# Changing an antibody Fv against a bacterial ferredoxin

Target, a bacterial ferredoxin (residues written without a prefix): MAYVITRRCVGVCDTRCVDACPVECISGPAPPEALRGGKVSGAQLFVDPDGCIDCNACLPVCPAGAIFPEHELPLAYAEDAARNASFFRPDAA

Starting Fv (heavy chain H:, light chain L:, each numbered sequentially): VH: QVQLLQSGAELVRPGSSVKISCKASGYTFTKSLMHWVKQRPGQGLEWIGQILPLYDSAHYNGNFRDKATLTADKSSSTAYMHLSSLTSEDSAVYFCAREADDDLSLDYWGQGTLVTVSA VL: DIQMTQSPASLSVSVGETVTITCRASENIDNFLIWYQQKQGKSPQLLVYAASKLADGVPSRFSGSGSGTQYSLKINSLQSEDFGSYYCQHNGEGPSTFGAGTKLEIK

Co-folded model of the target and the binder:
Amino acid sequence: MAYVITRRCVGVCDTRCVDACPVECISGPAPPEALRGGKVSGAQLFVDPDGCIDCNACLPVCPAGAIFPEHELPLAYAEDAARNASFFRPDAA
Amino acid sequence: QVQLLQSGAELVRPGSSVKISCKASGYTFTKSLMHWVKQRPGQGLEWIGQILPLYDSAHYNGNFRDKATLTADKSSSTAYMHLSSLTSEDSAVYFCAREADDDLSLDYWGQGTLVTVSA
Amino acid sequence: DIQMTQSPASLSVSVGETVTITCRASENIDNFLIWYQQKQGKSPQLLVYAASKLADGVPSRFSGSGSGTQYSLKINSLQSEDFGSYYCQHNGEGPSTFGAGTKLEIK
């Protein structure tokens, strides 16, 4: 089971979750310093589900409340798990 | 039965500060987002920000970044909003509202706290 | 940030008429659209979430619709208790925003 970054991250991109991840499985479409503070419109960070070790280190540091373990993912964000996976594997289903 | 009970009306002077409380009951306070909303007399709703009480992590509307500070006390299930450097523009009713876990709506609202800033 | 443009600002109608209130988002919000009713002197109350789903206890004369950037709240066969203000809200992608509101006055 992996953690998921939801679209709540868009426009915030605090990036503390990147530094918190011990296995470095969190990234986005640009380096963290370019994304930080919502500097890139429409951008968010994502968790690589294949790398995630379920440690919960990223969730507490997110000021937007954008990060969830997959089994606690709000129903409104049901598709966001696939969005995280697709960032790392474009043809993932 | 979810309830959000806010502190009473405040009459304050310009340049001072005020702290509004929102005591929650009937749900797991720490794991649901709490939102704060401003409504000036005869005006619409304006989103101030949100807080996740479990980690005291807050995010703000840019217009309120230097005005409002959101905190939470997990032991008393109470959310707080501190407003600083008050002016007449801050005279309003302030609401707390819980975000529903699955549909992201604000499904329960406090009764509102009237703040009047008067010279 | 996403801007919500709500229209009309006010509306005066008779009981039994059908009313439509609209909200336009500046960007696609993927049905993260919520409607509230606020009666004078009261807290807002949830009417519709996920653009089209009625909250518990909301009469079936209310309906929400739309997608992308265009959303509507419809009130069929208006009742006298429906007067008040109506607000749309975007929540769930970035900072939340409200529409400016629609004041519904009953003749």

Every structure and binding outcome here comes from a computer prediction, and none has been measured in an experiment.

Step 1. With L:D30→E + L:G92→L, the Fv is predicted to bind far worse than the starting design. In that design, L:D30 in CDR-L1 forms a salt bridge with the target's R7, and the backbone of L:G92 in CDR-L3 hydrogen bonds to Y77. The variant cannot be placed reliably on the target, so its contacts are unknown. Glutamate keeps the charge, whereas leucine adds bulk where there was no side chain. That makes leucine the likelier cause, although this step cannot separate them. The starting design remains the parent sequence.

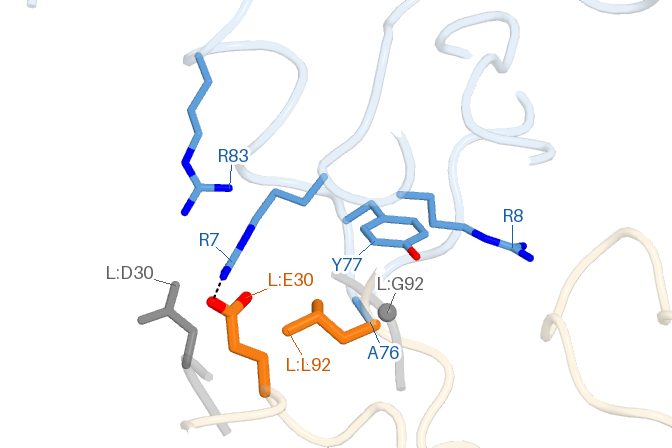
L:G92→L and L:D30→E near the target's R7, R8, A76, Y77 and R83, with old side chains in gray, new ones in orange and target residues in blue. Throughout, dashed lines are the polar contacts of just the one model drawn; the text follows the consensus of the predictions, so the two can differ.

Step 2. The predicted effect of H:Y55→R + L:E93→S is strongly negative. H:Y55 in CDR-H2 lies against L59 and P60, a nonpolar helical patch suited to an aromatic ring, while L:E93 in CDR-L3 rests on R7 and V10. No dependable model of the new complex emerges. A charged arginine may cover the patch poorly, and serine may be too short to replace glutamate. Either could explain the loss, and both are dropped.

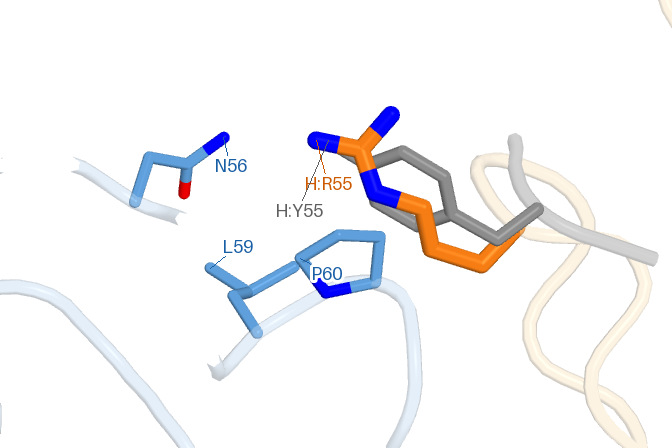
H:Y55→R beside the target's N56, L59 and P60.

Step 3. H:D56→G + L:G92→L gives a variant predicted to bind worse. Position H:56 in CDR-H2 has no lasting contact with the target as either residue. The leucine keeps the backbone hydrogen bond to Y77 and adds packing against R7 and Y77. However, L:F32 loses its own contact with those residues and meets A76 instead, and L:G94 loses its backbone bond to R7. Leucine appears to displace useful neighbors, though the heavy-chain change may also contribute. The parent sequence stands.

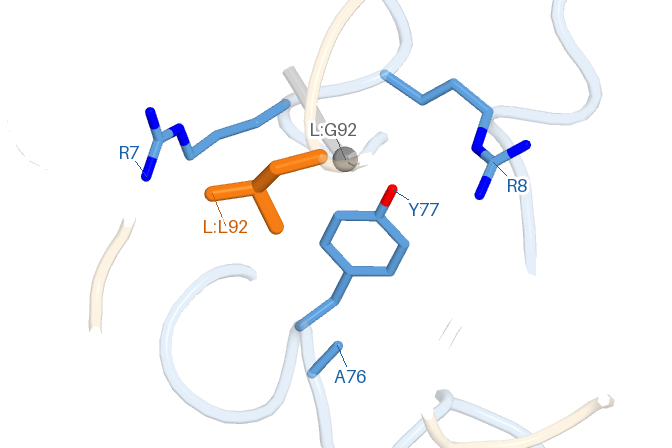
L:G92→L among the target's R7, R8, A76 and Y77.

Step 4. On its own, H:E99→G is predicted to make binding much worse. This CDR-H3 glutamate forms a salt bridge with R8, and without it the Fv has no well-defined position on the target. Glycine removes the charge and may also loosen the loop. The result suggests that pairing R8 with an acid anchors the interface, and H:E99 is retained.

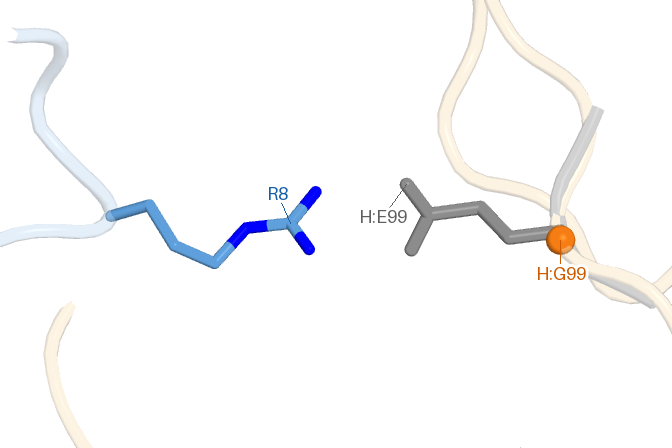
H:E99→G and the target's R8, with the variant overlaid on the parent's pose.

Step 5. H:L33→R + L:D30→P leaves predicted binding about the same. H:L33 in CDR-H1 only grazes R8. The longer arginine reaches G65, packing against it and hydrogen bonding to its backbone, but also brings a positive charge close to R8. Proline at L:30 gives up the R7 salt bridge and makes no regular contact in return. A gain at one site may be canceling a loss at the other. Neither change is carried forward.

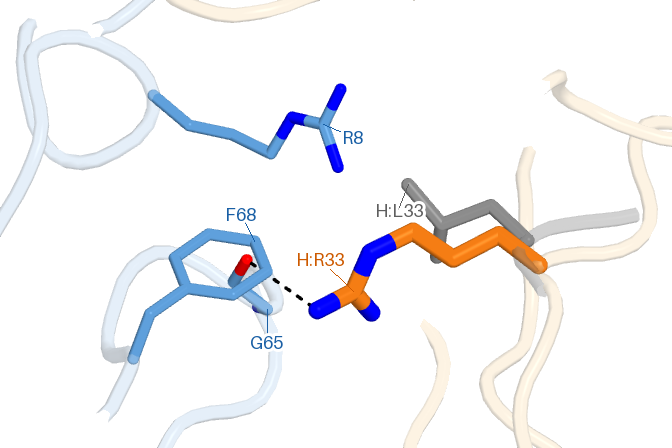
H:L33→R near the target's R8, G65 and F68.

Step 6. For H:S105→G, the predicted effect is roughly neutral. Neither serine nor glycine at this CDR-H3 position keeps in contact with the target. The backbone bond between L:G94 and R7 disappears, apparently at little cost, so that particular bond seems dispensable. The parent sequence is unchanged.

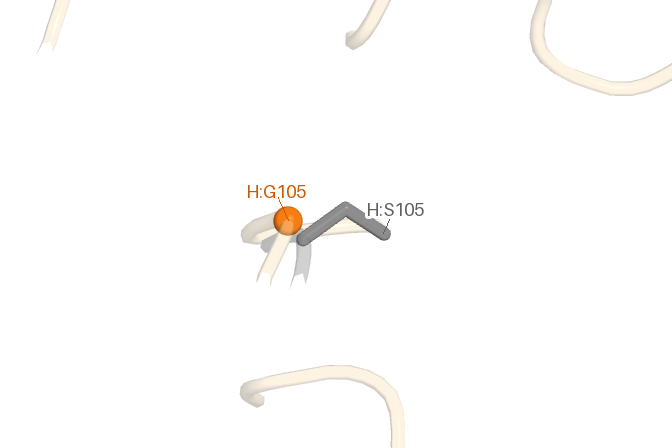
H:S105→G, with no target residue near enough to be drawn.

Step 7. The Fv carrying H:S57→T + L:D30→E is predicted to bind better. In CDR-H2, serine brushes C62 and P63, and threonine extends this light contact to P60. At L:30, glutamate keeps the R7 salt bridge and forms another with R83, despite approaching the target's acidic E79. Its extra methylene plausibly lets it reach both arginines, though the credit cannot be divided between the changes. Since glutamate is tolerated here, leucine looks more clearly responsible for the loss in step 1. This variant becomes the parent sequence.

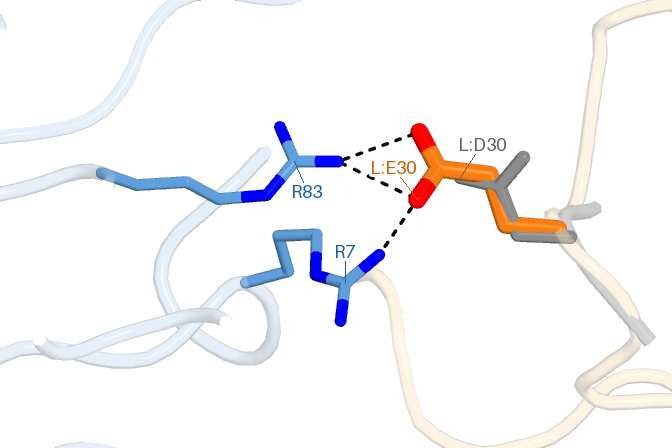
L:D30→E beside the target's R7 and R83.

Step 8. Predicted binding is far worse after H:A58→L + H:D102→L. H:A58 in CDR-H2 makes only marginal contact with P63. H:D102 in CDR-H3 is much more involved: it lies against L75, hydrogen bonds to the backbone of that residue and pairs its own backbone with that of A76. The variant yields no trustworthy complex. Leucine's side chain cannot hydrogen bond, which may undo the hold on this target loop, but crowding at H:58 is also possible. Both changes are discarded.

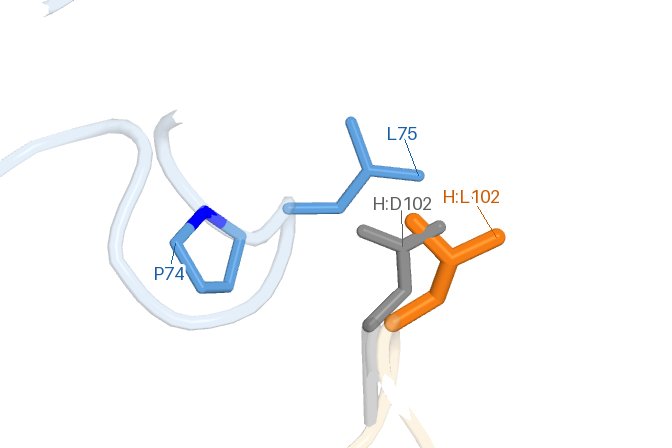
H:D102→L by the target's P74 and L75, with the variant overlaid on the parent's pose.

Step 9. H:L33→K has a positive predicted effect. Where leucine scarcely reached R8, lysine packs against R8 and G65 and hydrogen bonds to the G65 backbone. H:Q50 in CDR-H2 also gains a hydrogen bond to R8. These contacts seem to outweigh the repulsion between lysine and R8, perhaps because H:E99 supplies a negative charge in the same region. Arginine reached G65 similarly in step 5, where the accompanying proline may have hidden a benefit. H:K33 joins the parent sequence.

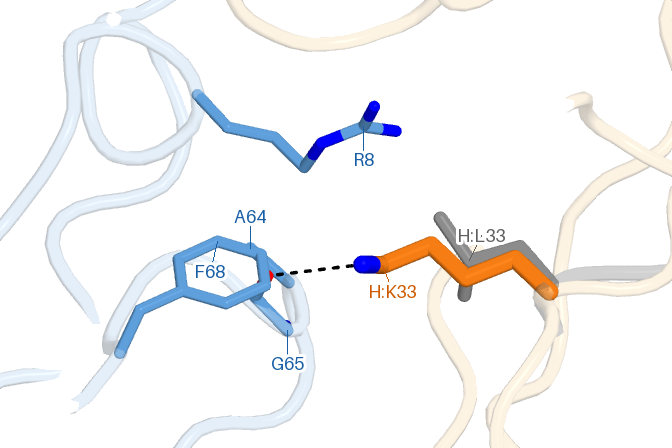
H:L33→K among the target's R8, A64, G65 and F68.

Step 10. With L:G94→R, the Fv is predicted to bind much worse. In the current parent, this CDR-L3 glycine forms a backbone-to-backbone hydrogen bond with V10, which requires the two chains to approach closely. The arginine variant settles into no clear binding arrangement. A long side chain probably does not fit there, and its charge may be unwelcome near R8. Glycine stays.

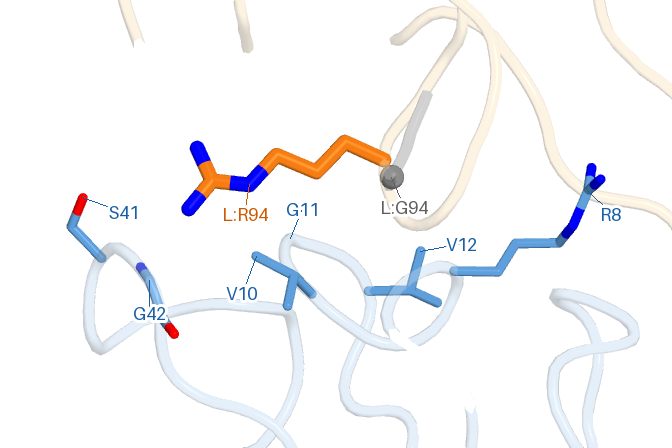
L:G94→R near the target's R8, V10, G11, V12, S41 and G42, with the variant overlaid on the parent's pose.

Step 11. H:E99→K + L:E30→V has a large negative predicted effect. The parent's glutamates form salt bridges, H:E99 with R8 and L:E30 with R7 and R83. Lysine reverses the first charge and valine removes the second, and the modeled complex becomes too uncertain to interpret. Step 4 suggests that losing H:E99 could be enough, so the cost of valine is unknown. Both glutamates are kept.

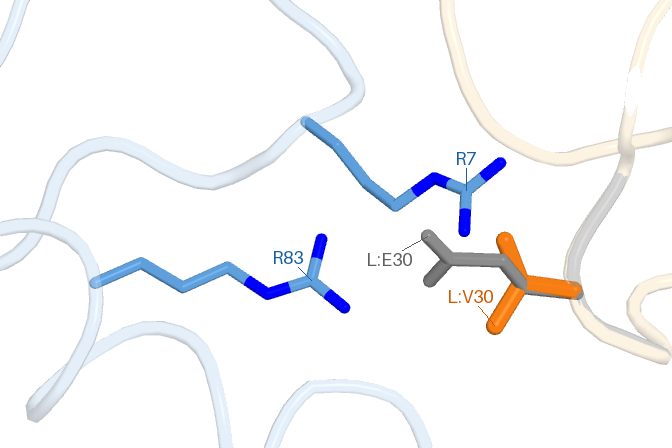
L:E30→V beside the target's R7 and R83, with the variant overlaid on the parent's pose.

Step 12. The single change H:D102→G is predicted to leave the Fv binding far worse, with no credible placement on the target. Glycine could in principle keep the backbone pairing with A76, but it has no side chain to pack or hydrogen bond against L75. Together with step 8, this suggests that aspartate's short polar side chain matters, through its contacts or by holding CDR-H3 in shape. The parent sequence keeps H:D102.

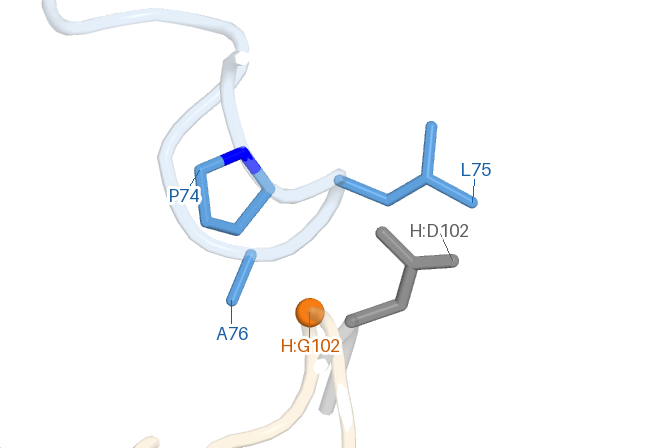
H:D102→G by the target's P74, L75 and A76, with the variant overlaid on the parent's pose.

Step 13. L:F32→Q is predicted to bind better. The CDR-L1 phenylalanine packs against R7, A76 and Y77, whereas glutamine hydrogen bonds to the backbone of A76. In CDR-L3, the backbones of L:N91 and L:G94 both gain hydrogen bonds to R8. Some packing is lost, that of H:K33 on R8 and of L:E93 on R7. Replacing the ring with a slimmer amide may let CDR-L3 settle against R8, while satisfying a polar backbone group on the target. The change is adopted into the parent sequence.

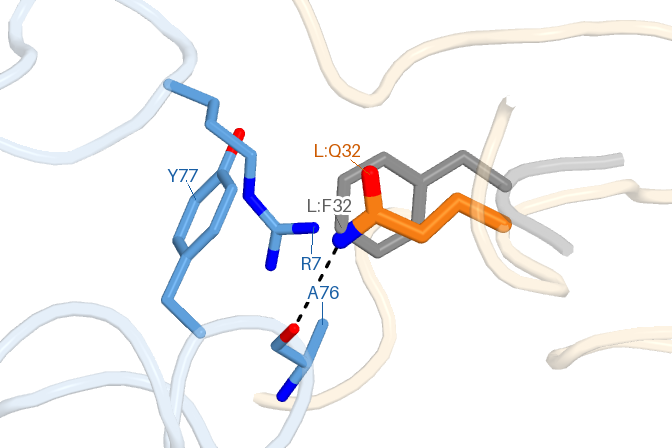
L:F32→Q near the target's R7, A76 and Y77.

Step 14. The predicted effect of L:G92→L + L:G94→R is sharply negative. Both glycines bind through their backbones, L:G92 to Y77 and L:G94 now to R8 as well as V10. With bulky residues at both positions, the prediction offers no convincing complex. Crowding of CDR-L3 would agree with the earlier losses involving these changes, although their shares cannot be separated here. Neither is kept.

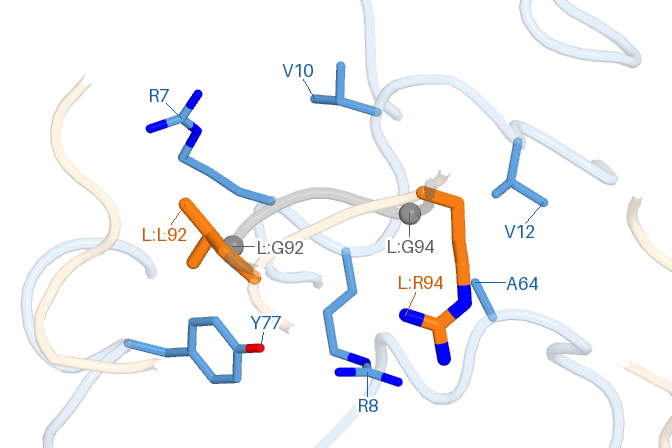
L:G94→R and L:G92→L among the target's R7, R8, V10, V12, A64 and Y77.

Step 15. Made alone on the current parent, L:G94→R is again predicted to bind far worse. The Fv cannot be positioned with any certainty once arginine replaces the glycine that pairs with R8 and V10. Arginine therefore suffices for a loss like that in step 14, and L:Q32 does not appear to have made room for it. The parent sequence is retained.

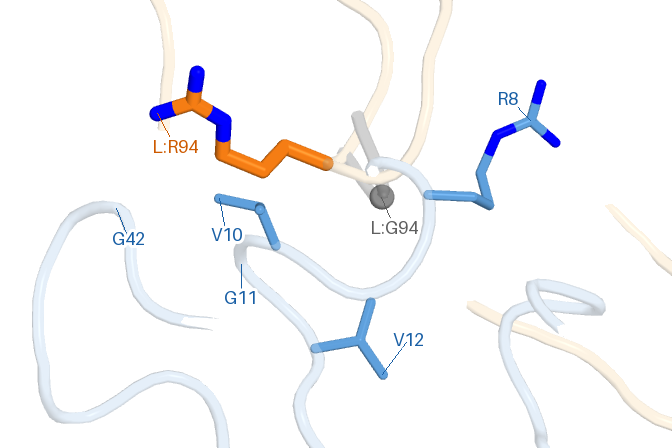
L:G94→R near the target's R8, V10, G11, V12 and G42, with the variant overlaid on the parent's pose.

The best design is the one from step 13, carrying H:L33→K + H:S57→T + L:D30→E + L:F32→Q. It is predicted to bind far better than the starting Fv, and its interface is modeled with confidence.

Final sequence: VH: QVQLLQSGAELVRPGSSVKISCKASGYTFTKSKMHWVKQRPGQGLEWIGQILPLYDTAHYNGNFRDKATLTADKSSSTAYMHLSSLTSEDSAVYFCAREADDDLSLDYWGQGTLVTVSA VL: DIQMTQSPASLSVSVGETVTITCRASENIENQLIWYQQKQGKSPQLLVYAASKLADGVPSRFSGSGSGTQYSLKINSLQSEDFGSYYCQHNGEGPSTFGAGTKLEIK

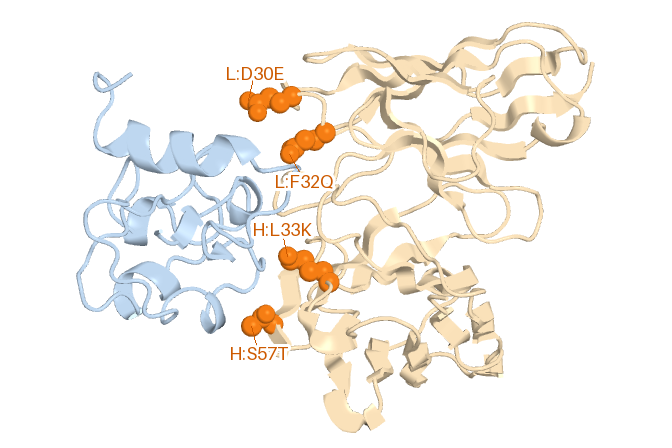
The whole final complex, with the target in pale blue, the Fv in pale orange and side chains that differ from the start as orange spheres.

Against this ferredoxin, the predictions favor acidic partners for the target's arginines. H:E99 pairs with R8, which also hydrogen bonds to H:Q50 and the CDR-L3 backbone. Glutamate at L:30 spans R7 and R83, although its benefit is seen only together with H:T57.

They also favor polar side chains that reach exposed target backbone: aspartate at H:102 for L75, glutamine at L:32 for A76 and lysine at H:33 for G65. Around these, the final model has H:Y55 covering L59 and P60, H:T57 on P63, H:H59 on V12 and H:L104 on A76 and Y77, though none of these is tested by a change of its own.

In CDR-L3, the predictions favor keeping glycine at L:94 and probably at L:92, where the backbone itself meets the target. The changes to avoid are added bulk at those positions, loss of the acid at H:99 and removal of the side chain at H:102.